Student: The target is polyketide cyclase from Candidatus Lokiarchaeota.

Target sequence: MKTLKESIEINVPPEIIWDWLLHFAENYCEWHPSHIKSYWEKGEPNKVGSILYSEESIKGELLKMKSRLIELSPKKLLRFKTVGSLKLILIRGTFEIETSKNGSIFIATLDFRMGKLLSKIAKKTVCNIIQHMIEEGQNLKMILEKLT

Starting binder: NEGLIRAMESVHSKIDSIMSSPEEAGLLPEEKRRDARYLLSVGKAFIKDVKKGEPFPLAKIVYRMMVGVHPALEEMVAAARAAS

Predicted structure:
Amino acid sequence: MKTLKESIEINVPPEIIWDWLLHFAENYCEWHPSHIKSYWEKGEPNKVGSILYSEESIKGELLKMKSRLIELSPKKLLRFKTVGSLKLILIRGTFEIETSKNGSIFIATLDFRMGKLLSKIAKKTVCNIIQHMIEEGQNLKMILEKLT
Amino acid sequence: NEGLIRAMESVHSKIDSIMSSPEEAGLLPEEKRRDARYLLSVGKAFIKDVKKGEPFPLAKIVYRMMVGVHPALEEMVAAARAAS
């Protein structure tokens, strides 16, 4: 298993990041240029067990993902488990918020089902995913710090 | 997409040929055998999805992984034969 984790300090209270994440589907397109659409396909928004649909274009490829919300801790954590064939590659994704002296730390984690051989061969893809996660963090920082 | 399906099946078959040969598979380290068998399982699932007309969001990435794995396995087999 391979875990990609990226964090960024955002100079806002944790509540501001949390509110953004609770409106994930509505905020999805603003977050990154590659993001096309998102909506809660099954169940109520932000209820454990509900299924979120997300769609984006990465390197010209359309990525359609369904994920089940499996854990929600207010102002701290949202965790999703991948649904469908994609779960064979990407197991789960986690958003975390920690308090810092100057605001908050936003943390994004992706857990992949990959061994050492596949990780070496997919090195360019892994680097592209890391860069994508960094861009998402930077964009969120810019968006939220403007809102004050 | 007939072209993507044909390409995926071709490289999947080449990897499967190595993994189905007791001699060749036996020359691989256990971890590499496990990774190759996992990739064969993933490739089979995604080929099936593409054939059904399902959205295949990562099918091209899985294809590229198989294209990368196949020559790596061939090199490992060749190196093990040369060392024996």

Tutor: All the structures and binding outcomes we discuss are computed predictions, not measurements.

Student: The binder's Pro57, in helix 4, rests against target Leu62 and Leu63. Should I expect Pro57Ala to leave binding intact, or change it?

Tutor: Leave it intact, by the prediction. Alanine touches target Glu61 instead of the leucines, apparently an even trade, so the start remains the running best.

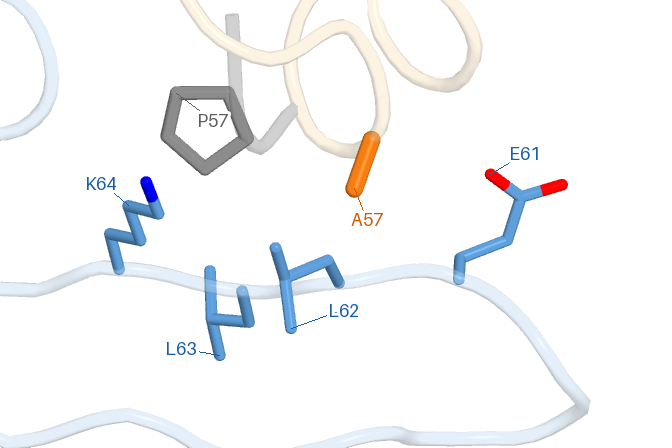
Pro57Ala with target Glu61, Leu62, Leu63 and Lys64, showing the old side chain in gray, the new in orange and the target's residues in blue. Each close-up shows one of several predicted models, with close polar atoms joined by dashes; some don't hold up in repeat predictions, and the text doesn't count them.

Student: Does Pro57Glu, at that same spot by the leucines, reduce how well the binder holds on?

Tutor: No, the predicted hold is about the same, and proline stays. Glutamate still touches target Leu62 but sits near the negative target Glu61. Its flexibility may limit the repulsion.

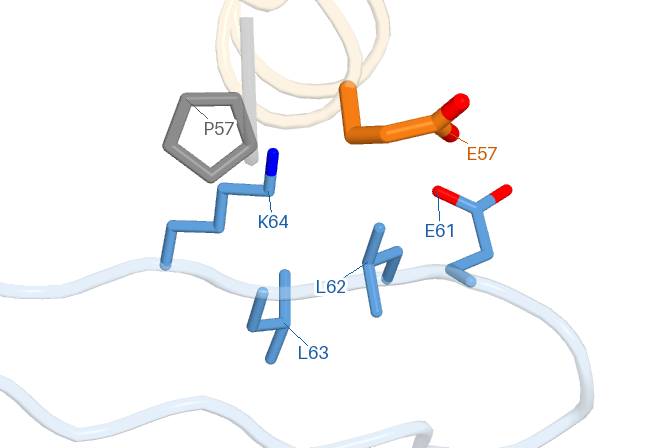
Pro57Glu with target Glu61, Leu62, Leu63 and Lys64.

Student: Next door, binder Leu58 contacts target Leu63 and Leu86. Suppose someone swapped in Leu58Ile. Would that be an upgrade?

Tutor: No, the model makes it more of a wash, so leucine stays. Isoleucine reaches only Leu86, though its similar hydrophobic bulk seems to serve about as well.

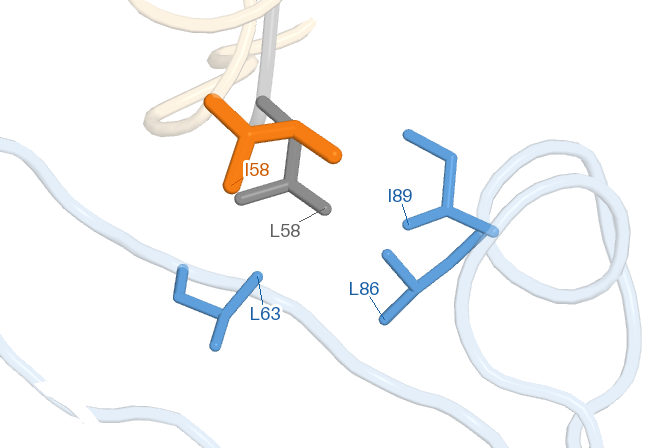
Leu58Ile beside target Leu63, Leu86 and Ile89.

Student: In helix 3, binder Leu39 leans on target Leu118. Assuming the Leu39Met variant were built, would it beat the running best?

Tutor: Probably not; they're predicted to be even, and it isn't kept. Methionine covers Leu118 too, plausibly doing the same nonpolar job, although binder Lys32 loses touch with target Leu117.

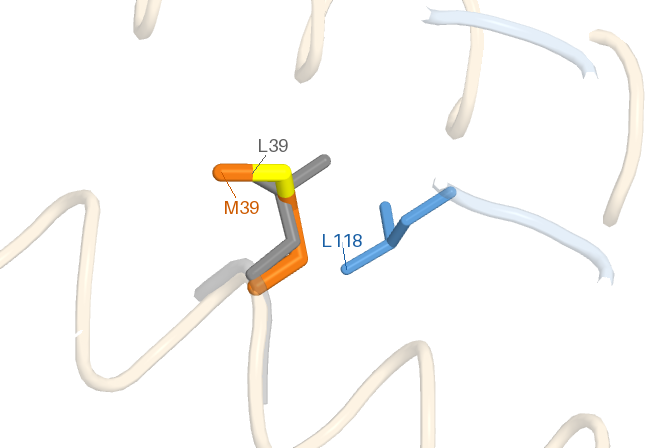
Leu39Met beside target Leu118.

Student: Binder Pro29 lies in a loop without steady target contact. In helix 4, Gly68 grazes target Ile121 and Val69 sits against it. Should I expect Pro29Glu, Gly68Ala and Val69Phe together to change binding?

Tutor: Expect it to stay intact; none carries forward. Glu29 also has no steady partner, Ala68 takes over Ile121, and Phe69 meets target Leu117. Binder Tyr38 loses its hydrogen bond to the backbone of target Arg113. Gains and losses may cancel, but their separate effects are unknown.

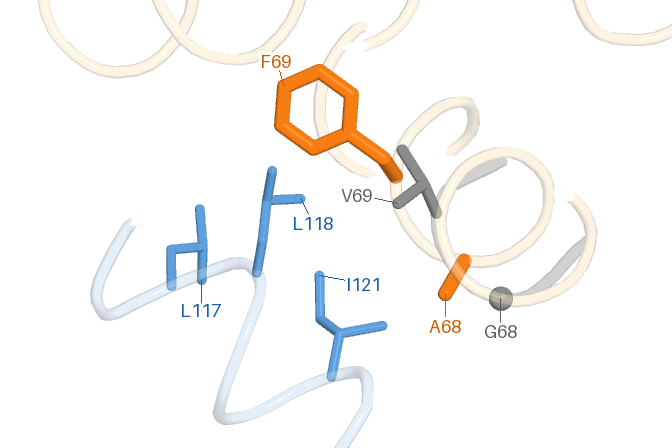
Val69Phe and Gly68Ala with target Leu117, Leu118 and Ile121.

Student: Binder Lys32, in helix 3, touches target Leu117. Does Lys32Asp reduce the hold?

Tutor: No, the predicted hold becomes firmer, making this the running best. Aspartate still touches Leu117, and its neighbors gain hydrogen bonds to the target backbone: binder Glu31 to Lys116, and binder Asp35 to Gly115 and Leu118. Binder Tyr38's bond to Arg113 goes. A shorter, negative side chain may let the helix settle against a stretch of the target that carries positive residues.

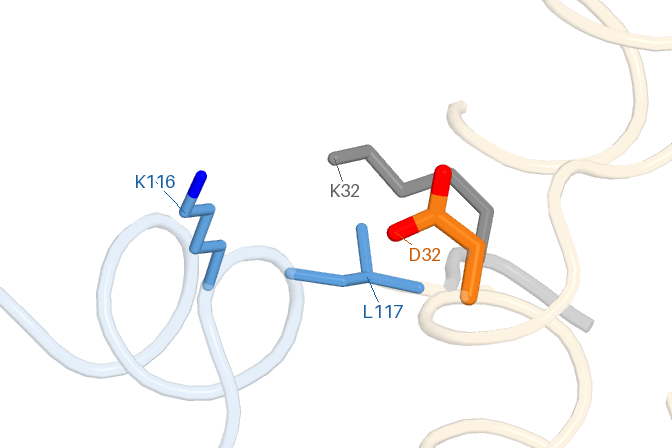
Lys32Asp with target Lys116 and Leu117.

Student: Suppose someone swapped in Gly68Ile, where the binder's glycine just brushes target Ile121. Would that be an upgrade?

Tutor: No, a large predicted downgrade, so glycine stays. The binder can't be placed reliably, leaving no contacts to interpret. Since alanine is tolerated in the earlier combination, I suspect there is room for a methyl group but not a bulky, branched side chain.

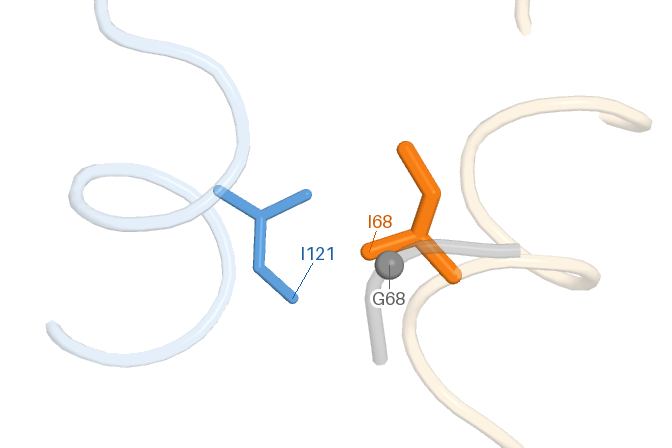
Gly68Ile beside target Ile121.

Student: Binder Tyr38, in helix 3, lies against target Leu88, Arg113 and Leu118 and hydrogen-bonds to Leu88's backbone. If Tyr38Gln were built, would it beat the running best?

Tutor: Most likely, yes, by a wide predicted margin, and it carries forward. Glutamine keeps the backbone bond and the Arg113 and Leu118 contacts, without pressing on Leu88. Binder Phe46 shifts from target Ile89 to Leu86, while binder Met65 picks up Ile89. The slimmer amide probably supplies the same bond while letting the surrounding side chains fit better.

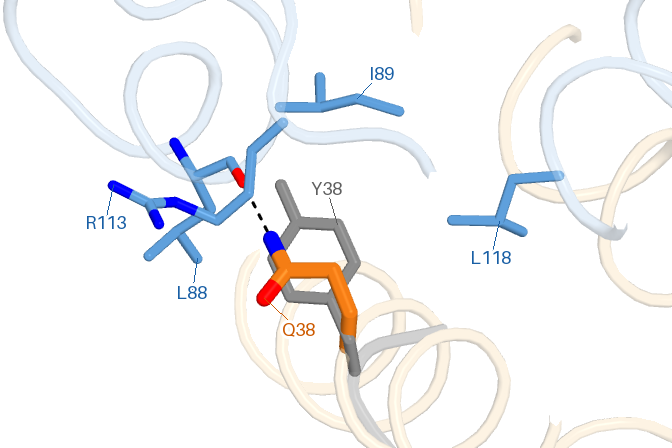
Tyr38Gln among target Leu88, Ile89, Arg113 and Leu118.

Student: Binder Pro57 still touches target Leu62 and Leu63. On this running best, should I expect Pro57Ala to leave binding intact, or change it?

Tutor: Change it, for the better, according to the model, and alanine is kept. It contacts target Glu61 and Leu63. Binder Pro55 regains its contact with target Lys64, and binder Lys60 its salt bridge to Glu61. The starting design already has both, which may be why the same replacement offers nothing there.

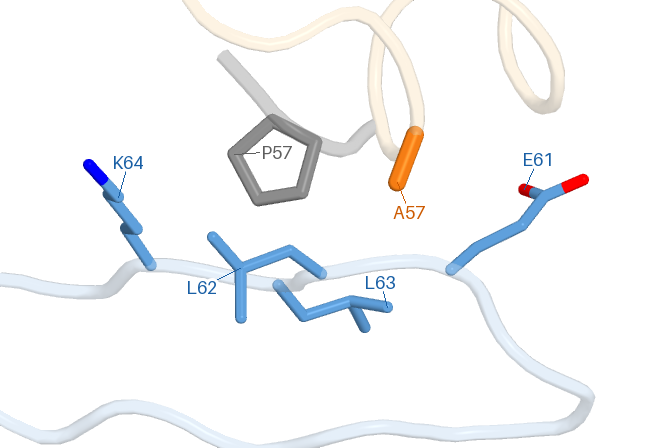
Pro57Ala beside target Glu61, Leu62, Leu63 and Lys64.

Student: Binder Arg64, in helix 4, has no consistent partner on the target. Does Arg64His loosen the hold?

Tutor: No, the computed hold is essentially unaffected, and arginine stays. Histidine only skims target Ile121, presumably too lightly to matter.

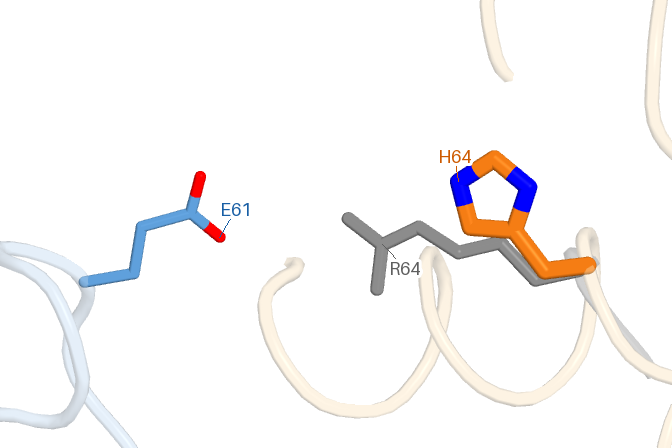
Arg64His with target Glu61.

Student: Binder Asp35, in helix 3, nestles against target Gly115, Leu117 and Leu118, hydrogen-bonding to the backbone of each. Would swapping in Asp35Thr be an upgrade?

Tutor: No, a predicted downgrade, so aspartate stays. Threonine loses those bonds and scarcely reaches Leu118, and binder Asp32 lets go of Leu117. Binder Gln38 gains a bond to target Arg113's backbone and binder Val42 touches target Ile89, but that doesn't compensate. A carboxylate can accept bonds from several backbone NH groups, which a short hydroxyl side chain likely can't match.

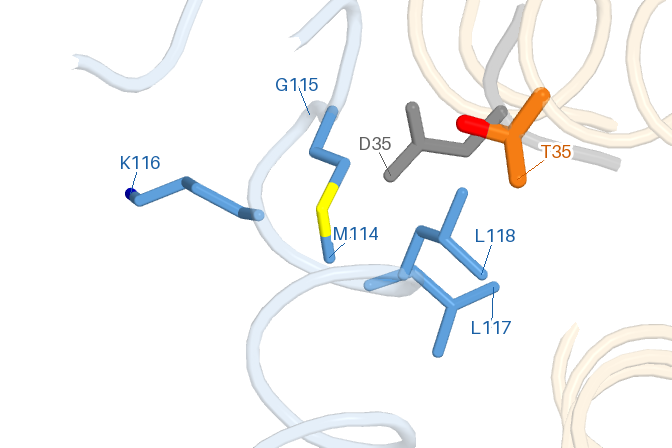
Asp35Thr with target Met114, Gly115, Lys116, Leu117 and Leu118.

Student: Take that same Asp35, plus binder Ala57 on target Glu61 and Leu63, and binder Val69 on target Ile121. Would a variant with Asp35Glu, Ala57Asp and Val69Phe beat the running best?

Tutor: Probably not; it's predicted to fall short and is set aside. Glu35 keeps the backbone bonds, Asp57 bonds to target Leu62's backbone, and Phe69 spreads over target Leu117, Leu118 and Ile121. Other contacts appear, including a salt bridge from binder Arg64 to target Glu61. However, binder Glu31 loses its bond to target Lys116, and binder Asp32 and Leu39 part from Leu117 and Leu118. Helix 3 may be nudged out of place, but no single replacement can be blamed.

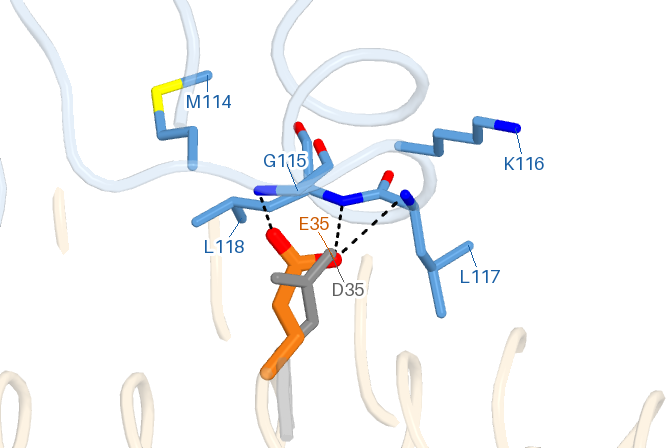
Asp35Glu with target Met114, Gly115, Lys116, Leu117 and Leu118.

Student: Binder Ser41, in helix 3, grazes target Leu88. In helix 4, Phe56 lacks a steady contact and Leu58 meets target Leu63 and Leu86. Should I expect Ser41Arg, Phe56Ile and Leu58Tyr to leave binding intact, or change it?

Tutor: Change it, for the better, in the prediction; all three join the running best. Arg41 only brushes Leu88, as Ile56 does target Glu61. Tyr58 keeps both leucine contacts, lies against target Lys64 and hydrogen-bonds to its backbone. A ring with a polar tip plausibly suits that site, though no variant isolates its contribution.

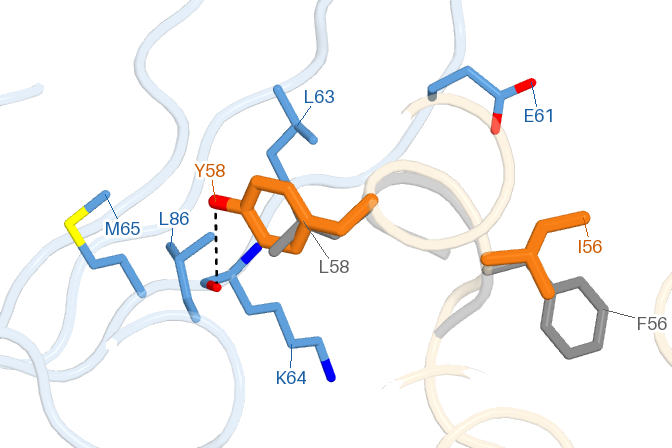
Leu58Tyr and Phe56Ile with target Glu61, Leu63, Lys64, Met65 and Leu86.

Student: Binder Gln38 now bonds to target Leu88's backbone and touches target Arg113. Does Gln38Phe reduce the hold?

Tutor: Yes, the modelled hold is reduced, so glutamine stays. Phenylalanine contacts target Leu88, Arg113 and Leu118 but cannot make the bond, and binder Met65 loses target Ala122. Tyrosine makes the bond and still trails glutamine, so the site seems to prefer a side chain both polar and slender.

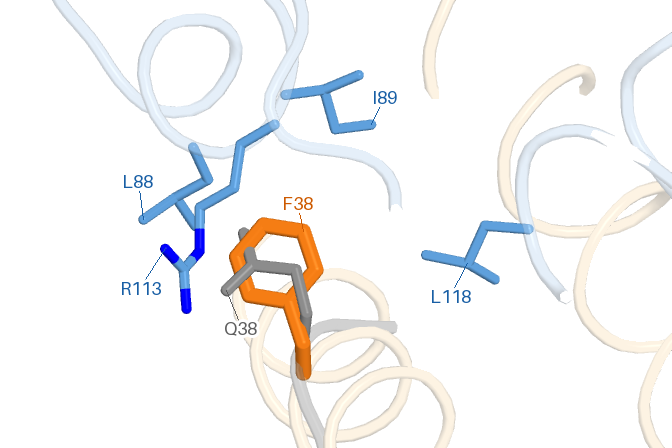
Gln38Phe among target Leu88, Ile89, Arg113 and Leu118.

Student: Binder Glu31 touches target Lys116 and bonds to its backbone, binder Asp32 touches target Leu117, and Gly3, in helix 1, has no stable contact. Suppose someone swapped in Gly3Lys, Glu31Asp and Asp32Val. An upgrade?

Tutor: No, a wash by the prediction, and none is kept. Lys3 finds no steady partner, while Asp31 and Val32 only graze Lys116 and Leu117. The contacts don't explain why the lost bond costs so little. The result also cautions against assuming position 32 needs a negative charge; being short, or simply not positive, may suffice.

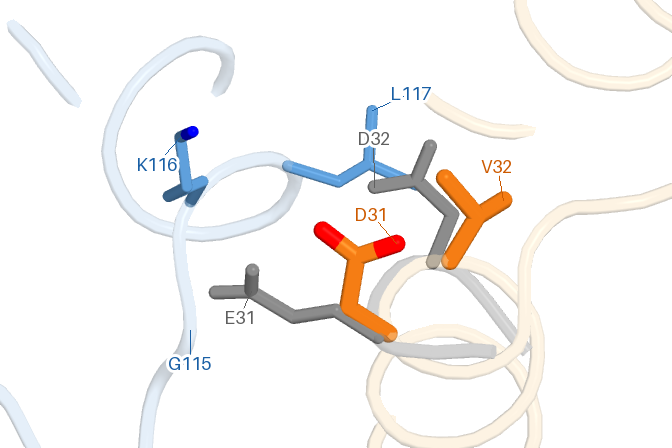
Glu31Asp and Asp32Val with target Gly115, Lys116 and Leu117.

Student: Binder Ala72, in helix 4, hardly reaches target Leu117. Assuming Ala72Arg were built, would it beat the running best?

Tutor: Probably not; they're computed to be even, so alanine stays. Arginine does lie against Leu117, but restraining such a flexible side chain may offset the gain.

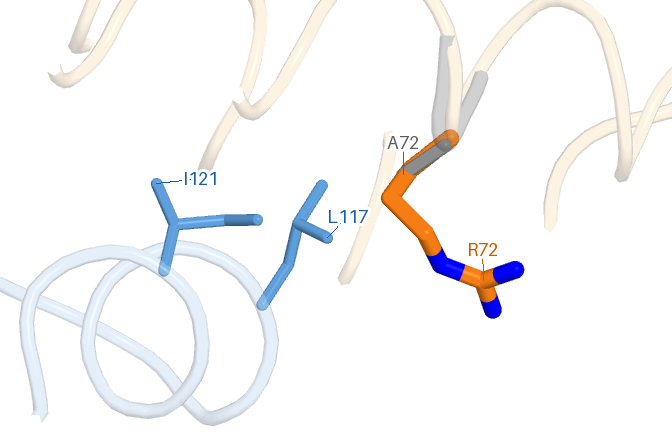
Ala72Arg with target Leu117 and Ile121.

Student: Which design comes out best overall?

Tutor: The one carrying Lys32Asp, Tyr38Gln, Ser41Arg, Phe56Ile, Pro57Ala and Leu58Tyr. It is predicted to bind far better than the start, with a confidently modelled interface.

Its sequence: NEGLIRAMESVHSKIDSIMSSPEEAGLLPEEDRRDARQLLRVGKAFIKDVKKGEPIAYAKIVYRMMVGVHPALEEMVAAARAAS

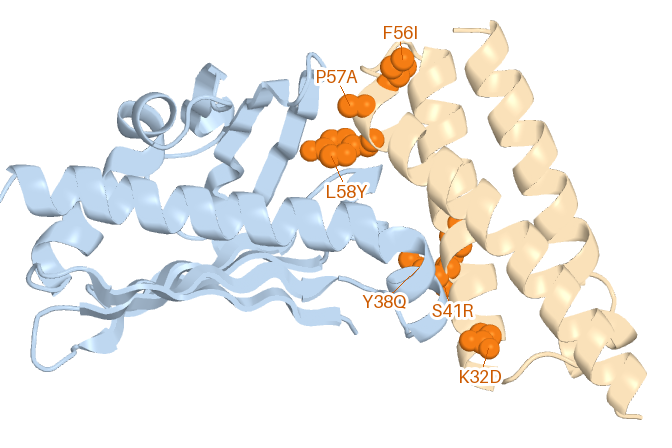
The whole final complex, with the target pale blue, the binder pale orange and the side chains that differ from the start as orange spheres.

Student: So what does this target want from a binder?

Tutor: The predictions favor hydrogen bonds to its backbone, surrounded by hydrophobic contacts. On binder helix 3, that means aspartate at 35 for target Gly115, Leu117 and Leu118, glutamine at 38 for target Leu88, and aspartate over lysine at 32. Nonpolar binder Leu39, Val42 and Phe46 cover target Leu118, Leu88 and Leu86, while binder Asp49 bonds to target Ser85.

On helix 4, they favor alanine at 57 once the helix 3 replacements are in place, Lys60 paired with target Glu61, and Tyr58 reaching target Lys64's backbone, at least alongside binder Arg41 and Ile56. Binder Met65 and Val69 supply nonpolar contacts around target Ile89 and Ile121. The predictions argue against threonine at 35, an aromatic ring at 38 and a bulky, branched residue at 68.